Client: My target is a head-tail connector protein from Nitrobacteraceae, possibly just one domain of it: MPIVVVTPPTVFPVSRADAKKHLHAEEFADDDVYIDGLIAAATGHMDGPAGSLGRAIMPQVLEWRGDSFGFCDIRLAFPPVVNIVSVKYDDEDGAEQIVPGTDYRLVGQPGMPRVALTYGASWPQVMSQSEAVRVRYNAGYPDAASVPAPIKQAILLLVGHWYANREAVVVGSTVAELPLAVRGLLFPFQSLA

The starting design is this 87-residue minibinder: SRREEIKDKFEDFAKDYFKSDIEEVELFEEDDAFAAYVRNSGGNGYQFFVGEDEFFVYDNNTEEELDEDENEEIYDFMEDFQDEYLR

Predicted structure:
Amino acid sequence: MPIVVVTPPTVFPVSRADAKKHLHAEEFADDDVYIDGLIAAATGHMDGPAGSLGRAIMPQVLEWRGDSFGFCDIRLAFPPVVNIVSVKYDDEDGAEQIVPGTDYRLVGQPGMPRVALTYGASWPQVMSQSEAVRVRYNAGYPDAASVPAPIKQAILLLVGHWYANREAVVVGSTVAELPLAVRGLLFPFQSLA
Amino acid sequence: SRREEIKDKFEDFAKDYFKSDIEEVELFEEDDAFAAYVRNSGGNGYQFFVGEDEFFVYDNNTEEELDEDENEEIYDFMEDFQDEYLR
């Protein structure tokens, strides 16, 4: 997998209050920590490179790593892509260098985010070495209100499913093992699988 | 069958409401919730969610929920569907 998580998300798409409303557990606090765990598990099933959706949901920092700049624009996975933090490379002497931000652009938003050269720019010479090129970028929806309703509902349904079936919590489940309605809600957001 | 009846209802409604041919209808059914994906010939996709306590329509092209006050007919359809198939 060419994409590495640099900074994982620190927030979730749904709150404990949202989950408790869905569970009809608003007046019952004994399960609050358990519910927090279910939200984290459901979100982790979907969000970012560790998830199965192929999208960054909550704000996080990702890094594409490649052996060279290649002949085509560099495609960035896990939309939505917000902006490019940096483009770094190992020069022919093995020293880490930074490509000036004026030499490249983020293009193809929202459907096909890519790093492209600006007019008249060229990629520098790169050491012949694995992962000699590194593109760091910000990804995810800016806040919970911005997360698509079907994704938030899928999380709530999965939390509800596990809450009702406490013995059935399964770490690492594939999308095919999720409740049918959850899969249906996530269907249009699946990245190229 | 019930599944075919439900798919036909979503297809017929979408065709009439969006004034377009429908290329795809996918139905995802649970005991207490339905999710449907409808895509027209122009490539616009819509997600319907109908649960016991909640329903919405999400437009995949604009990336927004359809506002209930501005889309009363589609939300009336979903409420009737909820009453018929979930309650």
């Amino acid at each position: 997998m060419p994409i590495v998580v640099v900074t994982p998300p620190t927030v979730f798409p749904v709150s404990r209050a949202d989950a408790k409303k869905h569970l009809h557990a608003e007046e019952f606090a004994d399960d609050d920590v358990y519910i927090d765990g279910l939200i984290a598990a459901a979100t982790g099933h979907m969000d970012g490179p560790a998830g199965s959706l192929g999208r960054a949901i909550m704000p996080q920092v990702l890094e594409w790593r490649g052996d060279s700049f290649g002949f085509c624009d560099i495609r960035l996975a896990f939309p939505p892509v917000v902006n490019i933090v940096s483009v770094k490379y190992d020069d022919e002497d093995g020293a880490e260098q930074i490509v000036p931000g004026t030499d490249y652009r983020l293009v193809g938003q929202p459907g096909m985010p890519r790093v492209a050269l600006t007019y008249g720019a060229s990629w520098p010479q790169v050491m012949s070495q694995s992962e000699a090129v590194r593109v760091r970028y910000n990804a995810g929806y800016p806040d919970a209100a911005s997360v698509p309703a079907p994704i938030k509902q899928a999380i709530l349904l999965l939390v509800g499913h596990w809450y009702a079936n406490r013995e059935a919590v399964v770490v690492g489940s594939t999308v095919a093992e999720l409740p049918l309605a959850v899969r249906g809600l996530l269907f249009p957001f699946q990245s190229l699988a | 069958s019930r599944r075919e009846e439900i798919k036909d209802k979503f297809e017929d409604f979408a065709k009439d409401y969006f004034k377009s041919d429908i290329e795809e209808v996918e139905l995802f059914e649970e005991d207490d919730a339905f999710a449907a994906y409808v895509r027209n010939s122009g490539g616009n996709g819509y997600q319907f969610f109908v649960g016991e306590d909640e329903f919405f329509v999400y437009d995949n092209n604009t990336e927004e929920e359809l506002d209930e006050d501005e889309n009363e007919e589609i939300y009336d359809f979903m409420e009737d569907f909820q009453d018929e198939y979930l309650r």

How does it sit?

Consultant: Its sheet covers a largely hydrophobic, helical patch. Binder F28, E30, A35 and Y37 meet the target between P179 and P188. Binder Q47, F49, F56 and Y58 extend the footprint toward target P148, P150 and Q153, while binder D53 hydrogen-bonds to target H24. All structures and outcomes here are computed, not measured, so real binding may differ.

Client: What is the expected effect of E26K with E52S?

Consultant: Binding is expected to improve, and this becomes the working design. On the first strand, K26 reaches target F187, which the glutamate did not. Lysine's long stem may suit that ring, but the loop change at 52, though making no contact, could also contribute.

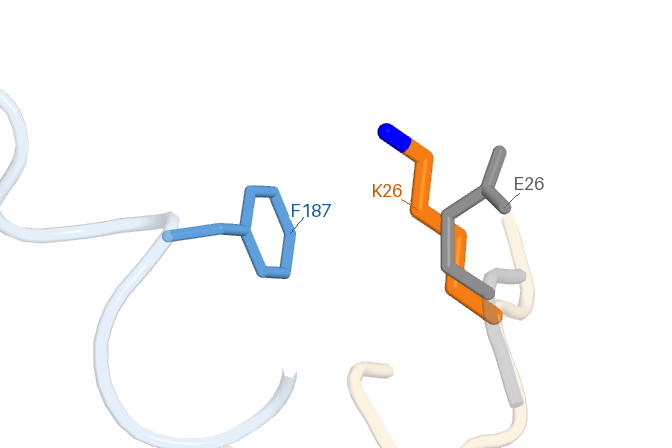
E26K near target F187, with the old side chain gray, the new one orange and the target blue. Only one of the repeated predictions is pictured each time, with dashes for its possible hydrogen bonds; the description keeps to bonds found in a majority of the models.

Client: Is complex formation favoured or disfavoured by Y37S with Q47M?

Consultant: Disfavoured in the prediction, so both are dropped. Serine gives up the tyrosine's contacts with target F187 and P188. Methionine touches target L185 and P188 but cannot make glutamine's hydrogen bond to the L185 backbone. Either loss could be responsible.

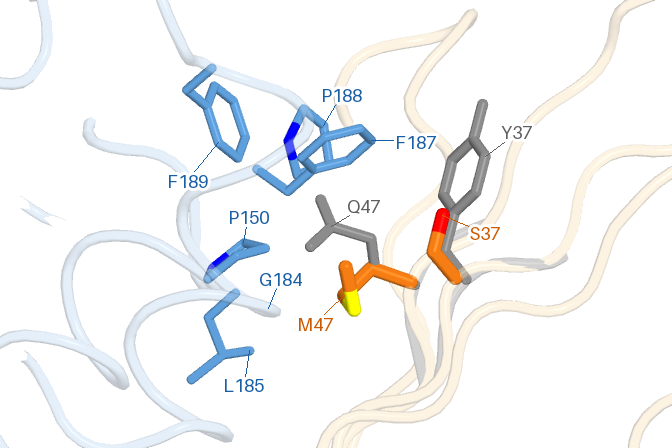
Q47M and Y37S beside target P150, L185, F187 and P188.

Client: Which way does E30D shift affinity?

Consultant: Upward, by the prediction, and it is kept. Both acids hydrogen-bond to the backbone of target L180 and A181, where a helix begins and exposed amides welcome a negative charge. The shorter aspartate probably seats the sheet better: binder A33 now reaches target L157.

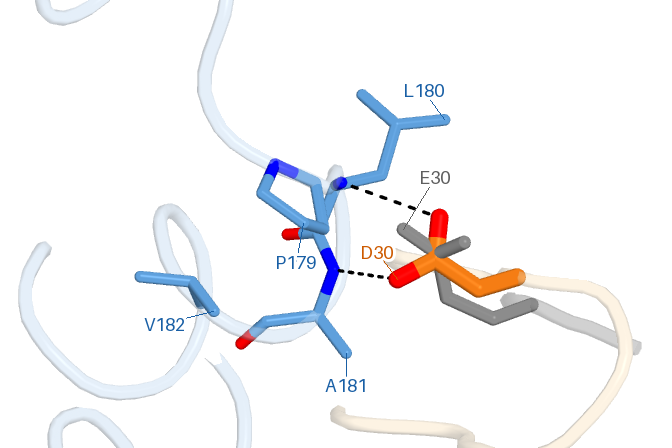
E30D beside target P179, L180 and A181.

Client: Does D30M help or hurt?

Consultant: It is predicted to hurt badly, so D30 stays. Methionine reaches target L157 and H161 but forfeits the backbone hydrogen bonds. Greasy contact apparently cannot replace capping that helix.

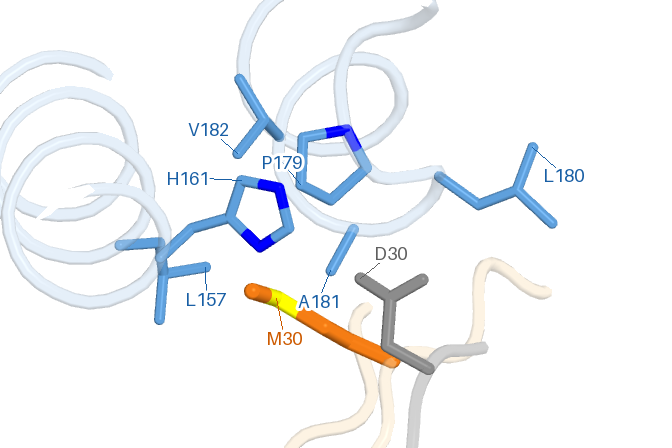
D30M among target L157, H161, P179, L180 and A181.

Client: What should I expect from K26R, A33E and Y58K together?

Consultant: Much weaker predicted binding, and the variant is discarded. It has no reliable placement, so its contacts cannot be read. Previously, binder 26 touched target F187, 33 touched L157, and 58 touched P148 and P150. Charges at those last two nonpolar sites are plausible culprits, but neither is isolated.

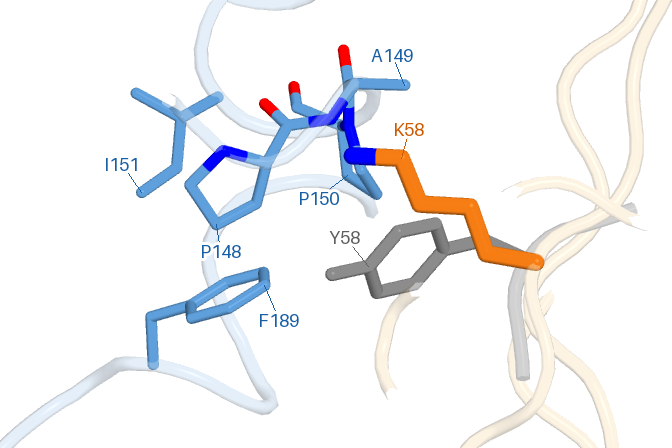
Y58K near target P148, P150 and F189, with the variant laid onto the earlier design's pose.

Client: Does E54T favour the complex?

Consultant: Formation is predicted to be about the same, so E54 remains. Threonine in this loop still touches target Q153 but loses the hydrogen bond, which therefore seems to matter little.

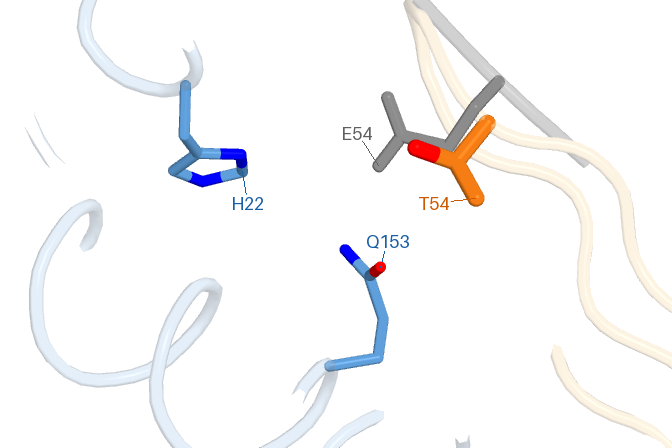
E54T near target H22 and Q153.

Client: Where does affinity go with E24Y and F56L?

Consultant: It likely stays level, and neither is adopted. Binder 24 goes from grazing target F187 to no lasting contact. On the fourth strand, leucine keeps phenylalanine's contacts with target A149, P150 and Q153, suggesting that hydrophobic bulk suffices without a ring.

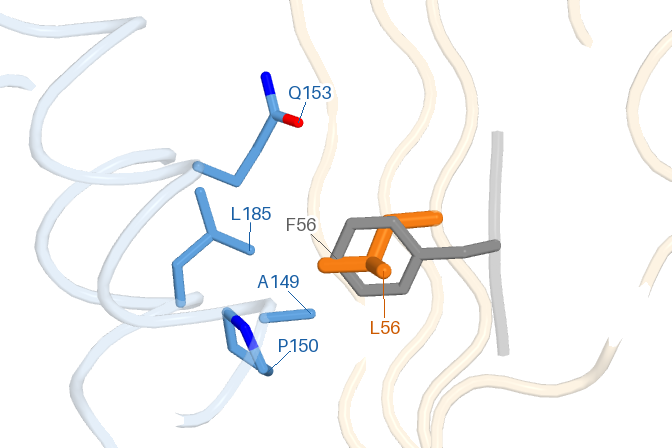
F56L against target A149, P150 and Q153.

Client: Do K26E, A35E and Q47M help or hurt?

Consultant: They are predicted to hurt severely and are set aside. No dependable pose emerges. Binder A35 lay against target A181 and G184, where a charge probably fits poorly. But the variant also removes the lysine that touched target F187 and the glutamine that bonded to the target backbone, so blame cannot be assigned.

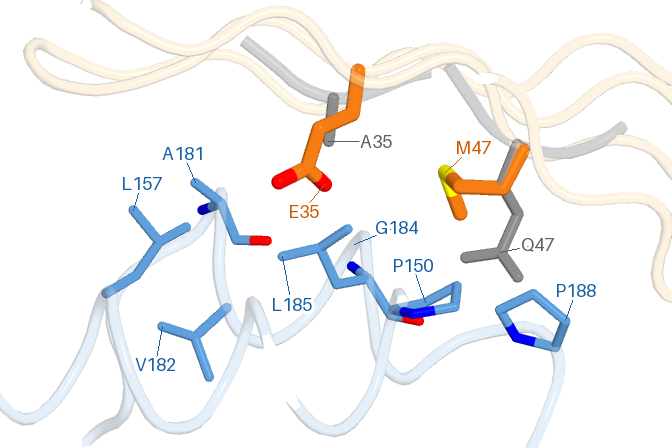
A35E and Q47M near target A181, G184, L185 and P188.

Client: What effect should A35V, D67L and E79D have?

Consultant: They are expected to enhance binding, and all enter the working design. On the second strand, valine keeps alanine's contacts with target A181 and G184 and adds L185, while binder Q47 gains a hydrogen bond to the G184 backbone. Snugger filling is a reasonable guess, although 67 and 79, away from the target, change too.

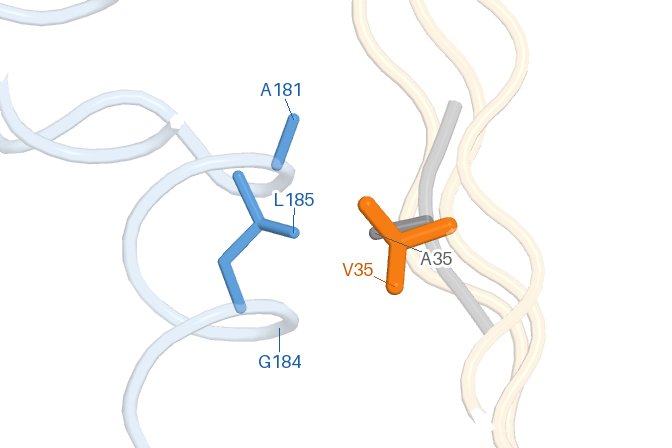
A35V against target A181, G184 and L185.

Client: Is the complex favoured by E29K with F56D?

Consultant: It is strongly disfavoured in the model, and neither is kept. Binder 29 only brushes target L180 either way. Aspartate at 56 loses target A149 and P150 and scarcely reaches Q153. With leucine tolerated earlier, the lost hydrophobic cover is the likelier cause.

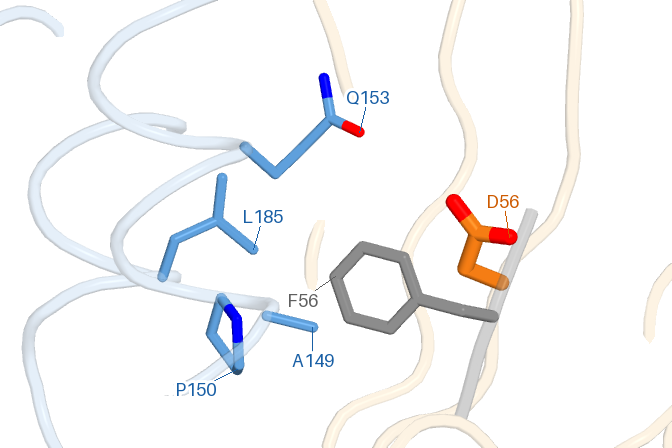
F56D near target A149, P150 and Q153.

Client: How does A33V move affinity?

Consultant: Probably in neither direction, so A33 stays. Alanine only skims target A181, whereas valine rests against both it and L157. The added contact brings no evident predicted gain.

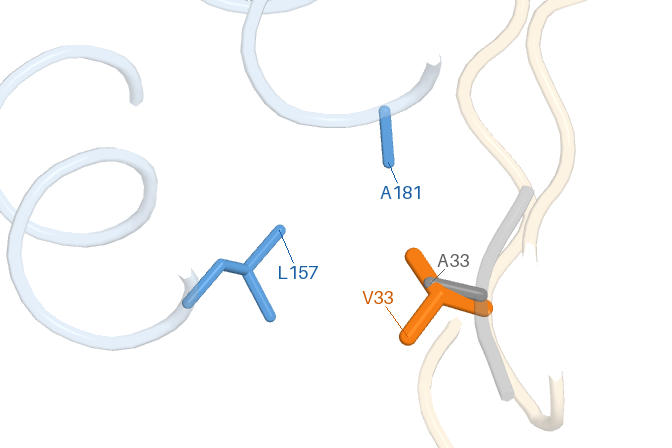
A33V beside target L157 and A181.

Client: Do F28Y and Y37G help or hurt?

Consultant: They hurt predicted binding and are left behind. Tyrosine at 28 keeps target L180 and G184 but loses F187. Glycine at 37 abandons F187 and P188, and binder K26 also slips off F187. Uncovering that ring may explain the drop, though glycine could also loosen the strand.

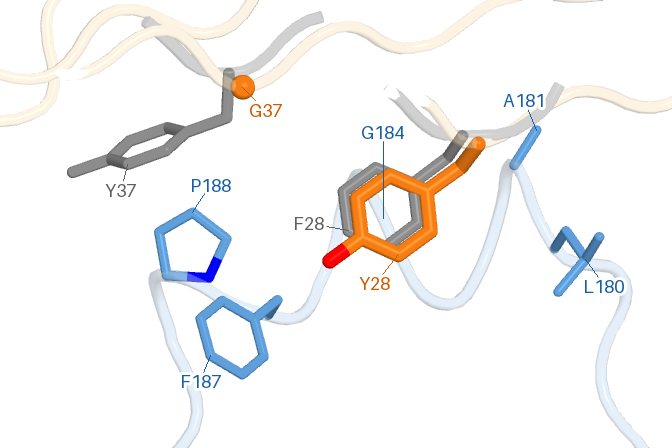
F28Y and Y37G near target L180, G184, F187 and P188.

Client: What is expected of F55M?

Consultant: No real effect on predicted binding, and the working design stands. Neither side chain engages the target. Neighbours along a strand point opposite ways, so 55 presumably faces away while 56 faces the interface.

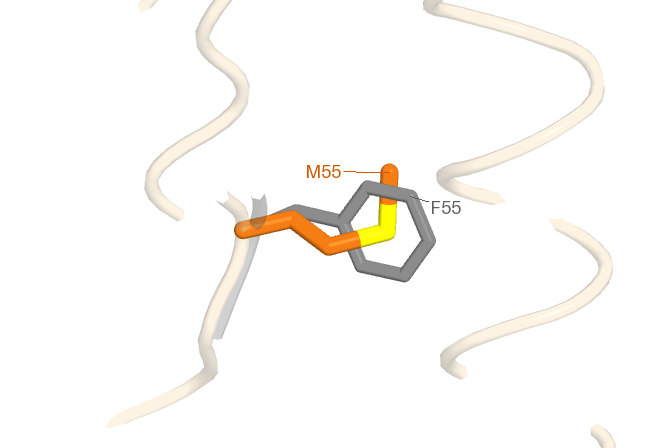
F55M, with no target residue close enough to draw.

Client: Do F34M, F55S and E65V favour the complex?

Consultant: They are predicted to leave it much as it is, and none is retained. Binder 34 and 55 stay clear of the target, and 65 merely grazes target A149 as either residue.

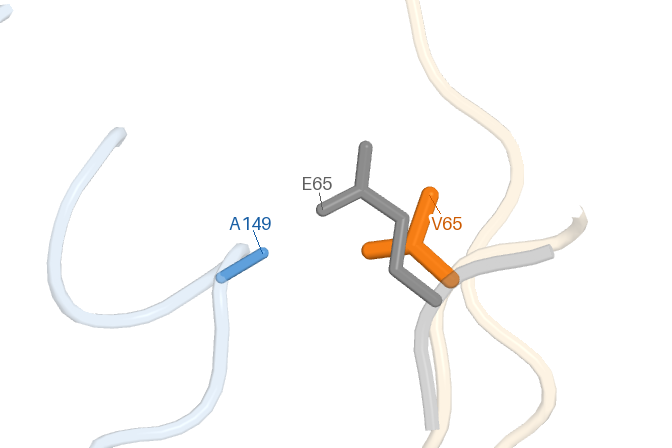
E65V near target A149.

Client: Which way does affinity shift with S41A, E54V and E72P?

Consultant: It likely holds steady, so they are not carried forward. Binder 41 and 72 lie off the interface. Valine at 54 gives up the hydrogen bond to target Q153, which again looks dispensable.

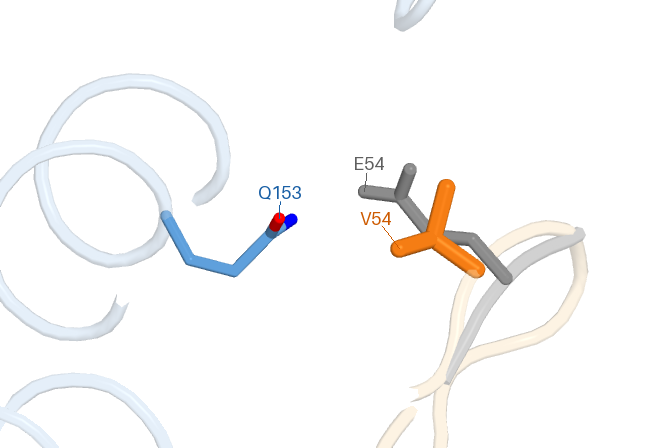
E54V beside target Q153.

Client: Does F55S alone help or hurt?

Consultant: Neither, according to the prediction, so F55 stays. Serine makes no target contact either, and neighbouring binder E54 loses its bond to target Q153 at no apparent cost.

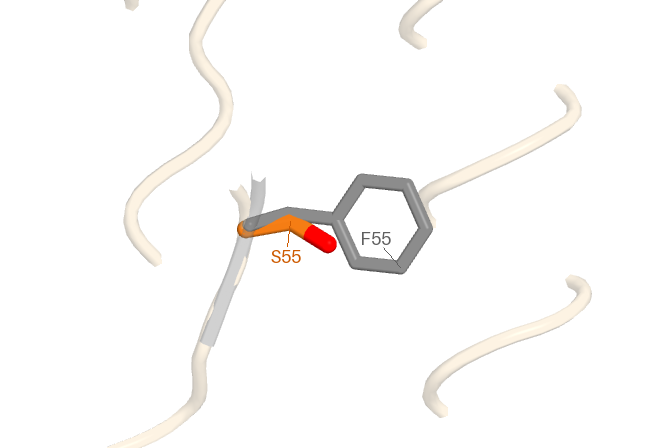
F55S, with no target residue near enough to show.

Client: Which design comes out best?

Consultant: The one carrying E26K, E30D, A35V, E52S, D67L and E79D. Its predicted binding is far better than the start's, and its modelled interface is confident: SRREEIKDKFEDFAKDYFKSDIEEVKLFEDDDAFVAYVRNSGGNGYQFFVGSDEFFVYDNNTEEELLEDENEEIYDFMDDFQDEYLR

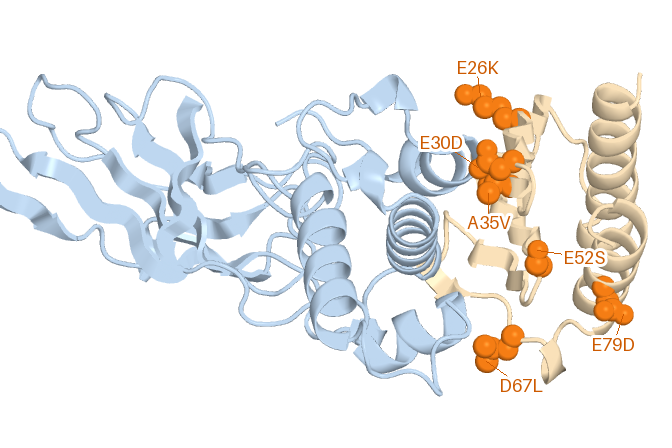
The final complex, target pale blue and binder pale orange, with side chains that differ from the start as orange spheres.

Client: What does this target want from a binder?

Consultant: The predictions favour a hydrophobic sheet with precise polar anchors. The clearest anchor is a short acid at binder 30, bonding to the backbone of target L180 and A181. On evidence from combined changes, they also favour glutamine at 47 for the target backbone, valine at 35 against A181, G184 and L185, and a sizeable hydrophobe at 56 over A149 and P150. Binder K26, F28 and Y37 surround target F187, and Y58 covers P148 and P150. Binder F49 and D53 hold their contacts but are never varied, while 54 and 55 are forgiving.

The predictions argue against trading the acid at 30 for a hydrophobe and, less certainly, against shrinking 37 or placing charges at 33, 35, 56 or 58.